Designing a minibinder for a glutathione S-transferase N-terminal domain

The surface this binder covers is a short loop and the helix that follows it, with greasy side chains in the middle and arginines at either end. It belongs to the target, a glutathione S-transferase N-terminal domain-containing protein from Actinomycetes.

Target sequence: MSTQADEVVVYTRPGCPYSMLLRLGIRRTGLQHTEVDIWQDPQAAAFVRSVADGNETVPTVTIGGTAMVNPSTQQVMAAVAQHAPHLLPPSDAKPRRLGLRRRDAGQDGSS

Starting minibinder, 79 residues: SEEEEALKEIVELLTQIAKIMGYDSERFKKVLTENRDDPEFLQLVAEYLRKQNSKSKKLSKKDKKKVEKKIERIEDIFQ

Predicted starting complex, target first:
Amino acid sequence: MSTQADEVVVYTRPGCPYSMLLRLGIRRTGLQHTEVDIWQDPQAAAFVRSVADGNETVPTVTIGGTAMVNPSTQQVMAAVAQHAPHLLPPSDAKPRRLGLRRRDAGQDGSS
Amino acid sequence: SEEEEALKEIVELLTQIAKIMGYDSERFKKVLTENRDDPEFLQLVAEYLRKQNSKSKKLSKKDKKKVEKKIERIEDIFQ
């Protein structure tokens, strides 16, 4: 599996609820990612064992040659910013500008 | 509250689906319960389980119908 610095890969397996929680967190950021089912890919399973102390621990995430075992969404985004910042979604980078530039606090008075 | 009861029912239905599918239903219940105030997460899990149910070659047609009915109930609750 030759996933390079330019791709976020999430190793998972069927029925892993922590992988589902991470999937939602990553989806909310807009970050693109690829999922690999280690139960269908023996080489992926072997890779996970090599970075997870011999265990098939999922979710495991890679980016830029870095592997993270059971990371939070925040940890994934930090690794993307460090290793492949061009993957950071531009639309989520702008909410600071939209949310803070609301002309006034009219929500309090307008309703 | 009625909203809390609805979320509890969704968690129970999702847990029952996980059990039918042979997953670790106790772990599912734990994670779902800890995140039950996030309806988008519950919907994502339901979507995942629906896809797994439709793809499954291991489940009987009877079990697949049981899963489908539970997913329909979950969708009704979200509406």

The loop supplies the target's Arg13, Pro14 and Gly15, and the helix runs from Pro17 to Arg28. The binder meets them with its second and third helices and nearby loops. All structures here are computer models, and every effect on binding is predicted from them rather than measured. Each trial makes a substitution in the working design, the best binder so far.

Problem: Val45, in the binder's third helix, rests against the target's Met20. Does V45I loosen the binder's hold?

Solution: Yes, the predicted hold is reduced, so valine stays. Ile45 still meets Met20, and the binder's Glu40 picks up a contact with the target's Leu100. The contacts do not explain the loss, though room for an extra carbon may be short.

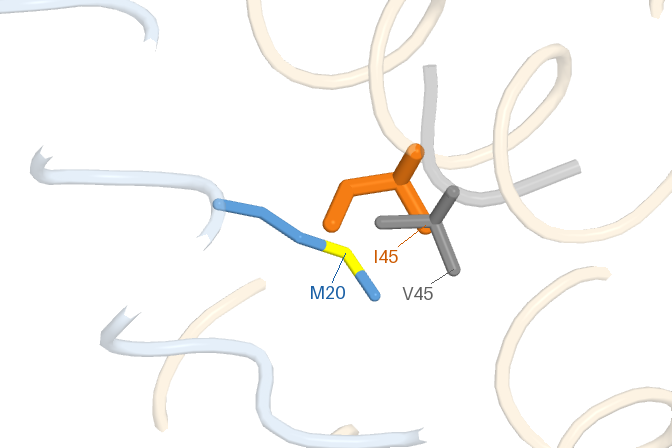
V45I beside the target's Met20, with the old side chain gray, the new one orange and target residues blue. Dashes in these pictures mark polar contacts in a single prediction; some don't hold up in repeat predictions, and the text doesn't count them.

Problem: Does V45F, putting a ring where the same valine meets Met20, improve the fit?

Solution: No, modelled binding worsens greatly. Phe45 reaches the target's Met20 and Leu24, but the binder's Phe41 loses Met20, its Glu40 loses Leu24, and its Tyr23 trades Pro14 for Met20. The ring probably makes room for itself at its neighbours' expense.

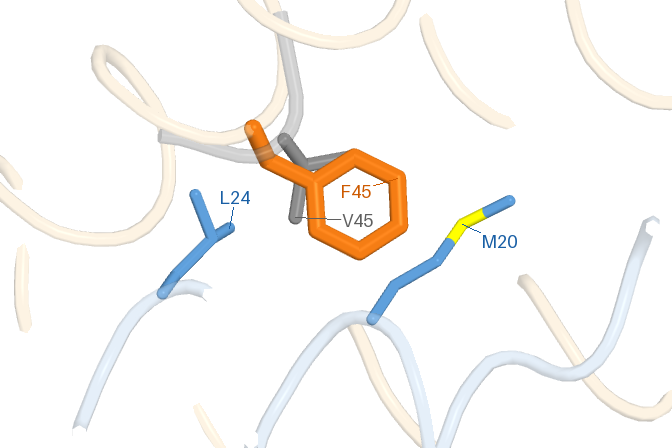
V45F with the target's Met20 and Leu24, the old binder laid onto the new pose.

Problem: V45E gives that Met20 contact to an acid. Which binds more strongly, the variant or the working design?

Solution: The working design, by a wide predicted margin. The variant finds no reliable placement on the target, likely because a charge is costly to bury against methionine.

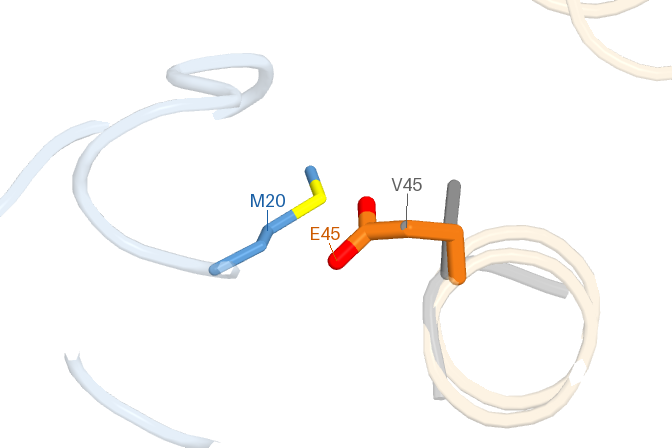
V45E laid onto the earlier pose, near the target's Met20.

Problem: The binder's Glu40, in the third helix, touches the target's Leu24 and forms a salt bridge with its Arg28. Is E40W a neutral change?

Solution: No, it is predicted to be highly detrimental, and no trustworthy complex emerges. Tryptophan may be too bulky for this spot.

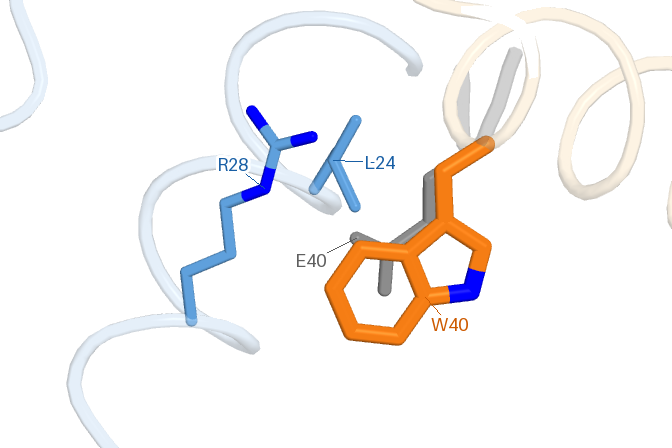
E40W laid onto the earlier pose, near the target's Leu24 and Arg28.

Problem: Tyr23, in a binder loop, lies against the target's Pro14 and Gly15. Does Y23F weaken the grip?

Solution: No, the computed grip is about the same, and tyrosine is kept. Phe23 makes both contacts, suggesting that the hydroxyl adds little.

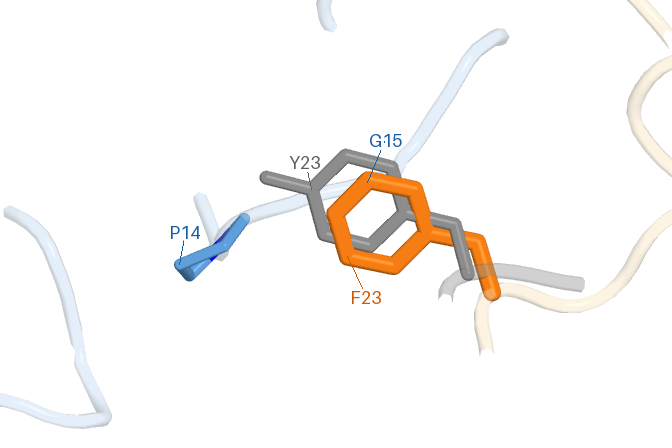
Y23F beside the target's Pro14 and Gly15.

Problem: The binder's Arg27, in its second helix, leans on the target's Pro17 and Tyr18 and sits close to the target's Arg13. Does R27M make the surfaces more complementary?

Solution: Yes, predicted binding improves, and R27M enters the working design. Met27 keeps the Pro17 and Tyr18 contacts. Its long, uncharged side chain probably preserves the packing while removing the repulsion from Arg13.

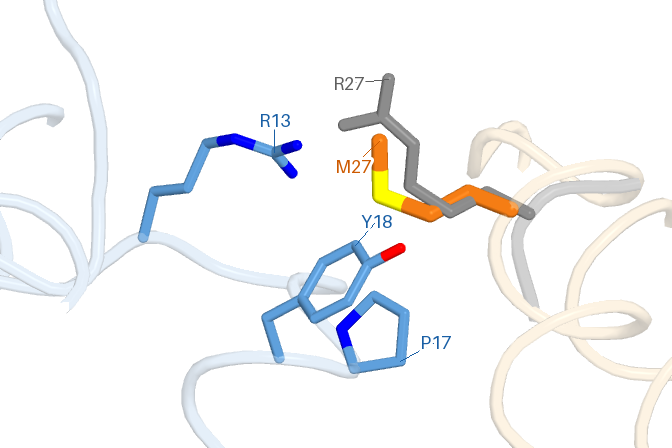
R27M with the target's Arg13, Pro17 and Tyr18.

Problem: Phe41, in the binder's third helix, spans the target's Met20, Leu21 and Leu24. How does F41E rank against the working design?

Solution: The working design is expected to bind far more strongly. The variant has no convincing bound position, presumably because a carboxylate is a poor substitute for a ring among three hydrophobic side chains.

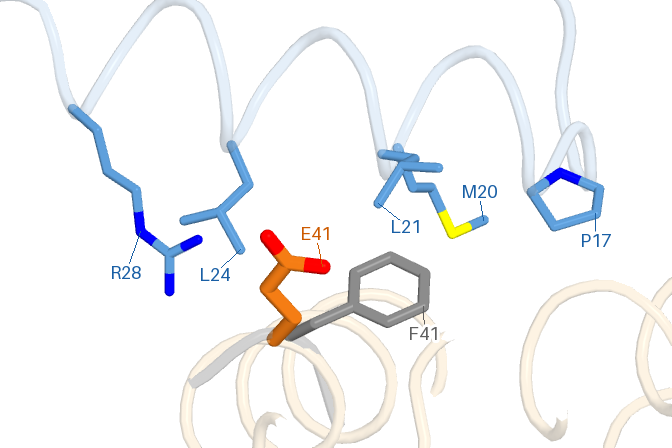
F41E laid onto the earlier pose, near the target's Pro17, Met20, Leu21, Leu24 and Arg28.

Problem: E40I replaces the binder glutamate that touches Leu24 and pairs with the target's Arg28. Is it neutral for binding?

Solution: Yes, roughly neutral in the model, so Glu40 remains. Ile40 keeps the Leu24 contact without the salt bridge. That bridge therefore seems dispensable, which points to size or shape as tryptophan's problem here.

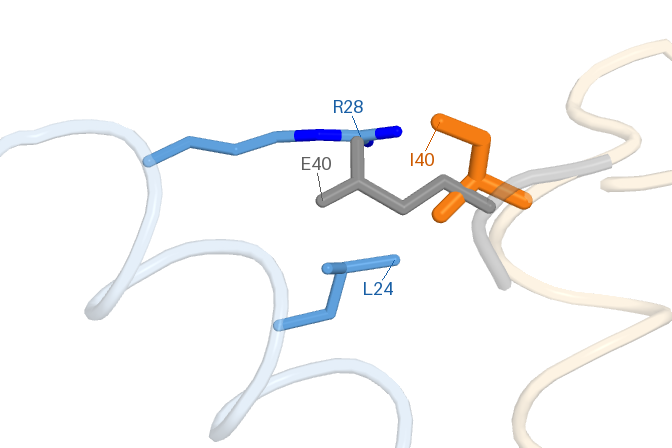
E40I beside the target's Leu24 and Arg28.

Problem: Tyr48, in the binder's third helix, hydrogen-bonds to the backbone of the target's Gly15 and presses against Met20. Does Y48P reduce the hold?

Solution: Yes, the predicted hold is weaker, and the substitution is dropped. Pro48 only grazes Met20 and makes no hydrogen bond to Gly15. Proline may also strain the helix, so the causes cannot be separated.

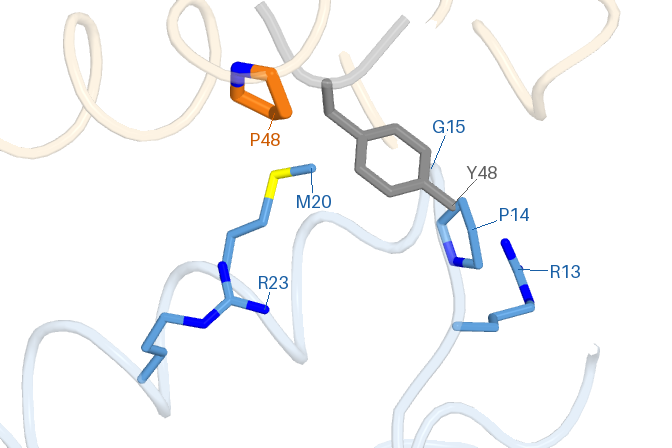
Y48P with the target's Arg13, Pro14, Gly15, Met20 and Arg23.

Problem: Gln52, further along that binder helix, has no lasting contact with the target. Does Q52R improve the fit?

Solution: Yes, computed binding improves, and the working design now carries R27M+Q52R. Arg52 lies against the target's Pro14. Its longer side chain probably extends the interface to a ring that glutamine does not steadily reach.

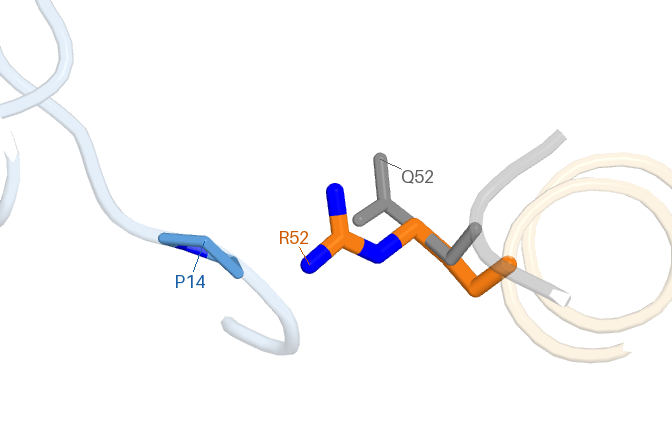
Q52R beside the target's Pro14.

Problem: Phe28, in the binder's second helix, contacts the target's Gly15, Pro17 and Met20. Which is stronger, F28Y or the working design?

Solution: Neither; they look equivalent in the prediction, and Phe28 stays. Tyr28 still touches Gly15 and Pro17 and adds a hydrogen bond to the Gly15 backbone, but gives up Met20. The gain and loss may cancel.

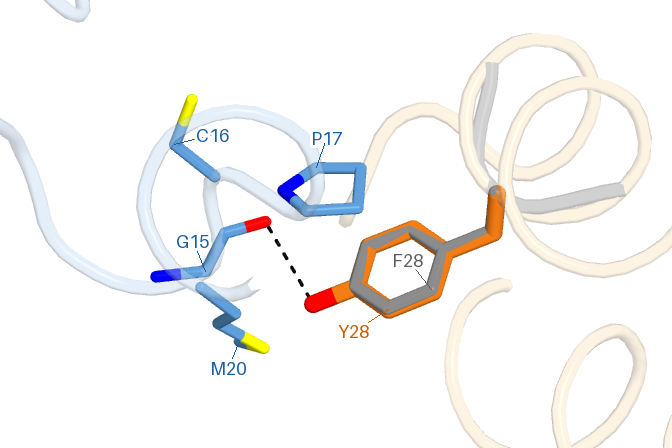
F28Y with the target's Gly15, Cys16, Pro17 and Met20, the old binder laid onto the new pose.

Problem: Leu44, in the binder's third helix, sits against the target's Met20 and Leu24. Is L44F a neutral change?

Solution: No, it is predicted to be very harmful. The model cannot place this variant with confidence, leaving no contacts to explain why.

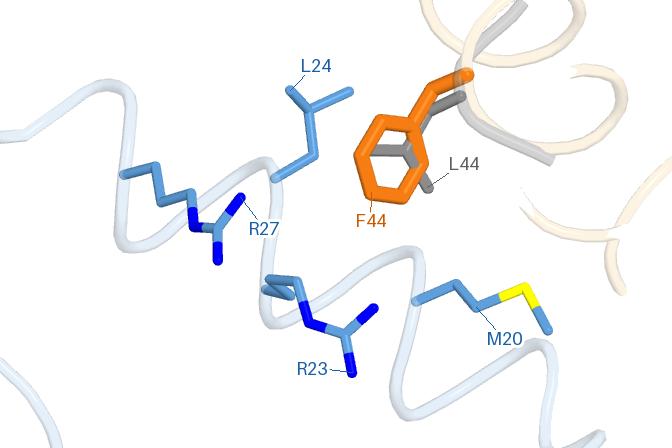
L44F laid onto the earlier pose, near the target's Met20, Arg23, Leu24 and Arg27.

Problem: F41L puts a smaller hydrophobic side chain where the binder's ring spans Met20, Leu21 and Leu24. Does it loosen the hold?

Solution: Yes, the modelled hold is much weaker. Leu41 retains Leu21 and Leu24 but misses Met20, and the binder shifts. Its Phe28, Glu40 and Leu44 lose the target's Gly15, Leu24 and Met20 respectively, while Val31 gains Leu21 and Leu44 gains Arg28. Greasiness alone seems insufficient here, and the full ring may be needed to seat the binder.

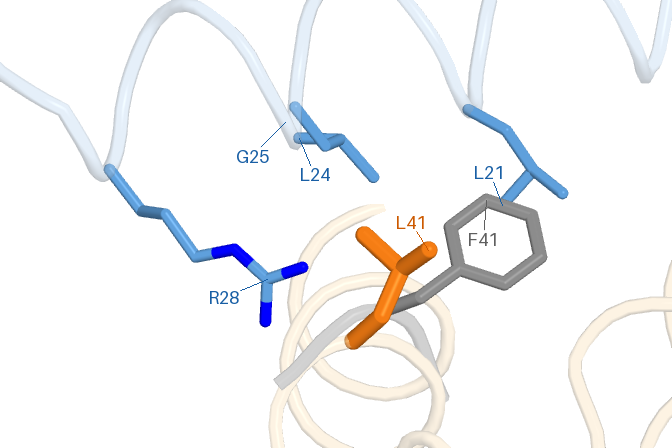
F41L with the target's Leu21, Leu24, Gly25 and Arg28, the old binder laid onto the new pose.

Problem: Val31, in the binder's second helix, nestles against the target's Pro17 and Tyr18. Does V31W improve complementarity?

Solution: No, predicted binding worsens sharply, with no dependable complex. The large indole probably cannot fit the space that valine fills.

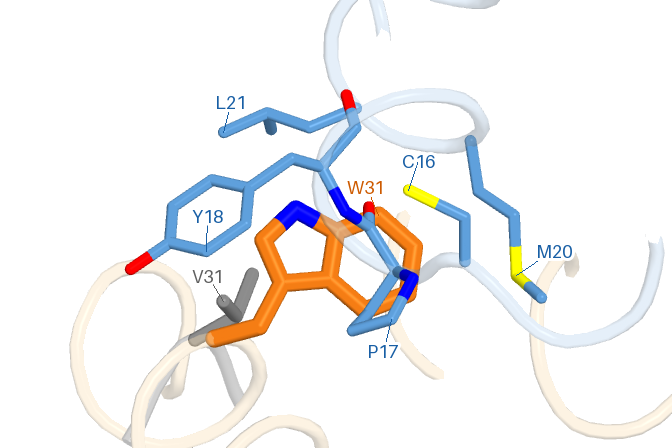
V31W laid onto the earlier pose, near the target's Cys16, Pro17, Tyr18, Met20 and Leu21.

Problem: L44Y replaces the binder leucine that meets Met20 and Leu24. How does it rank against the working design?

Solution: The variant appears stronger in the model, and the working design becomes R27M+L44Y+Q52R. Tyr44 keeps both contacts and hydrogen-bonds to the target's Arg23. Since phenylalanine differs only by the hydroxyl and fares so poorly, that polar tip probably lets a ring settle here.

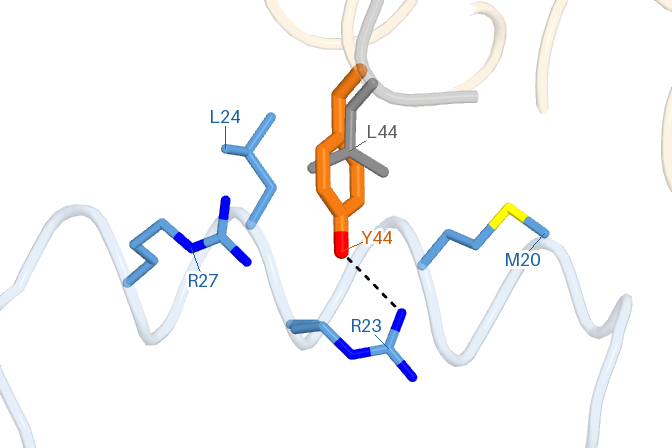
L44Y with the target's Met20, Arg23, Leu24 and Arg27.

Problem: The binder's Met27 rests on the target's Pro17 and Tyr18. Is M27K neutral?

Solution: No, it is computed to be strongly detrimental, and methionine stays. The binder adopts a different pose, in which Lys27 keeps Tyr18, loses Pro17 and hydrogen-bonds to the target's Asn70, including its backbone. As with arginine, a positive charge near the target's Arg13 is a plausible cause, though it does not explain the size of the drop.

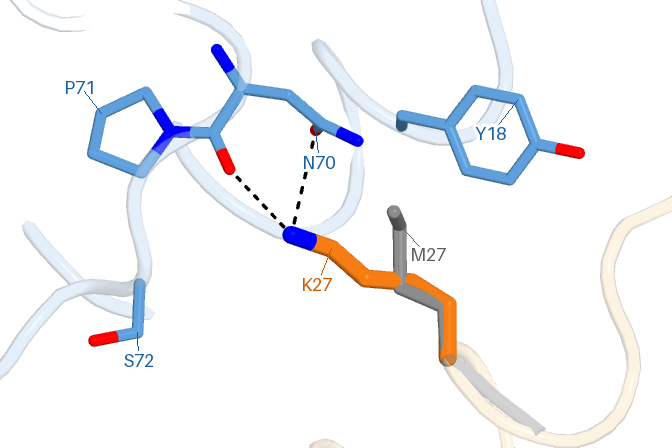
M27K with the target's Tyr18, Asn70, Pro71 and Ser72, the old binder laid onto the new pose.

Problem: Lys30, in the binder's second helix, only brushes the target's Tyr18. Does K30Y reduce the hold?

Solution: No, the predicted hold is essentially unaffected, and lysine is retained. Tyr30 is just as marginal a neighbour of Tyr18, so this position probably lies too far out to matter much.

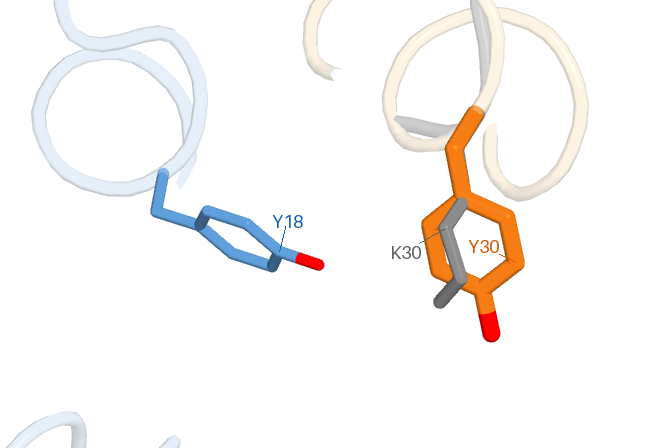
K30Y near the target's Tyr18.

The best design overall carries R27M+L44Y+Q52R. It is predicted to bind far better than the starting design, and its interface is modelled with confidence.

Final sequence: SEEEEALKEIVELLTQIAKIMGYDSEMFKKVLTENRDDPEFLQYVAEYLRKRNSKSKKLSKKDKKKVEKKIERIEDIFQ

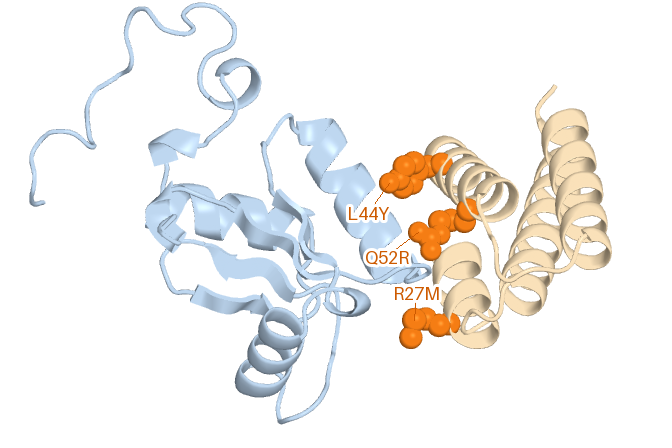
The final complex, with the target pale blue, the binder pale orange and the side chains that differ from the start as orange spheres.

For this target, the predictions favor a closely fitted hydrophobic core over its Pro17, Tyr18, Met20, Leu21 and Leu24. On the binder, that means phenylalanine at 41, small valines at 31 and 45, an aromatic ring at 28 and uncharged methionine at 27. Around the core, they favor Tyr44 bonding to the target's Arg23, Tyr48 bonding to its Gly15 backbone and Arg52 reaching its Pro14. Binder positions 23, 30 and 40 tolerate some change, and the salt bridge from Glu40 appears optional.

The predictions argue against acids at binder positions 41 and 45, positive charge at 27, larger side chains at 45, tryptophan at 31 or 40, leucine at 41, phenylalanine at 44 and proline at 48.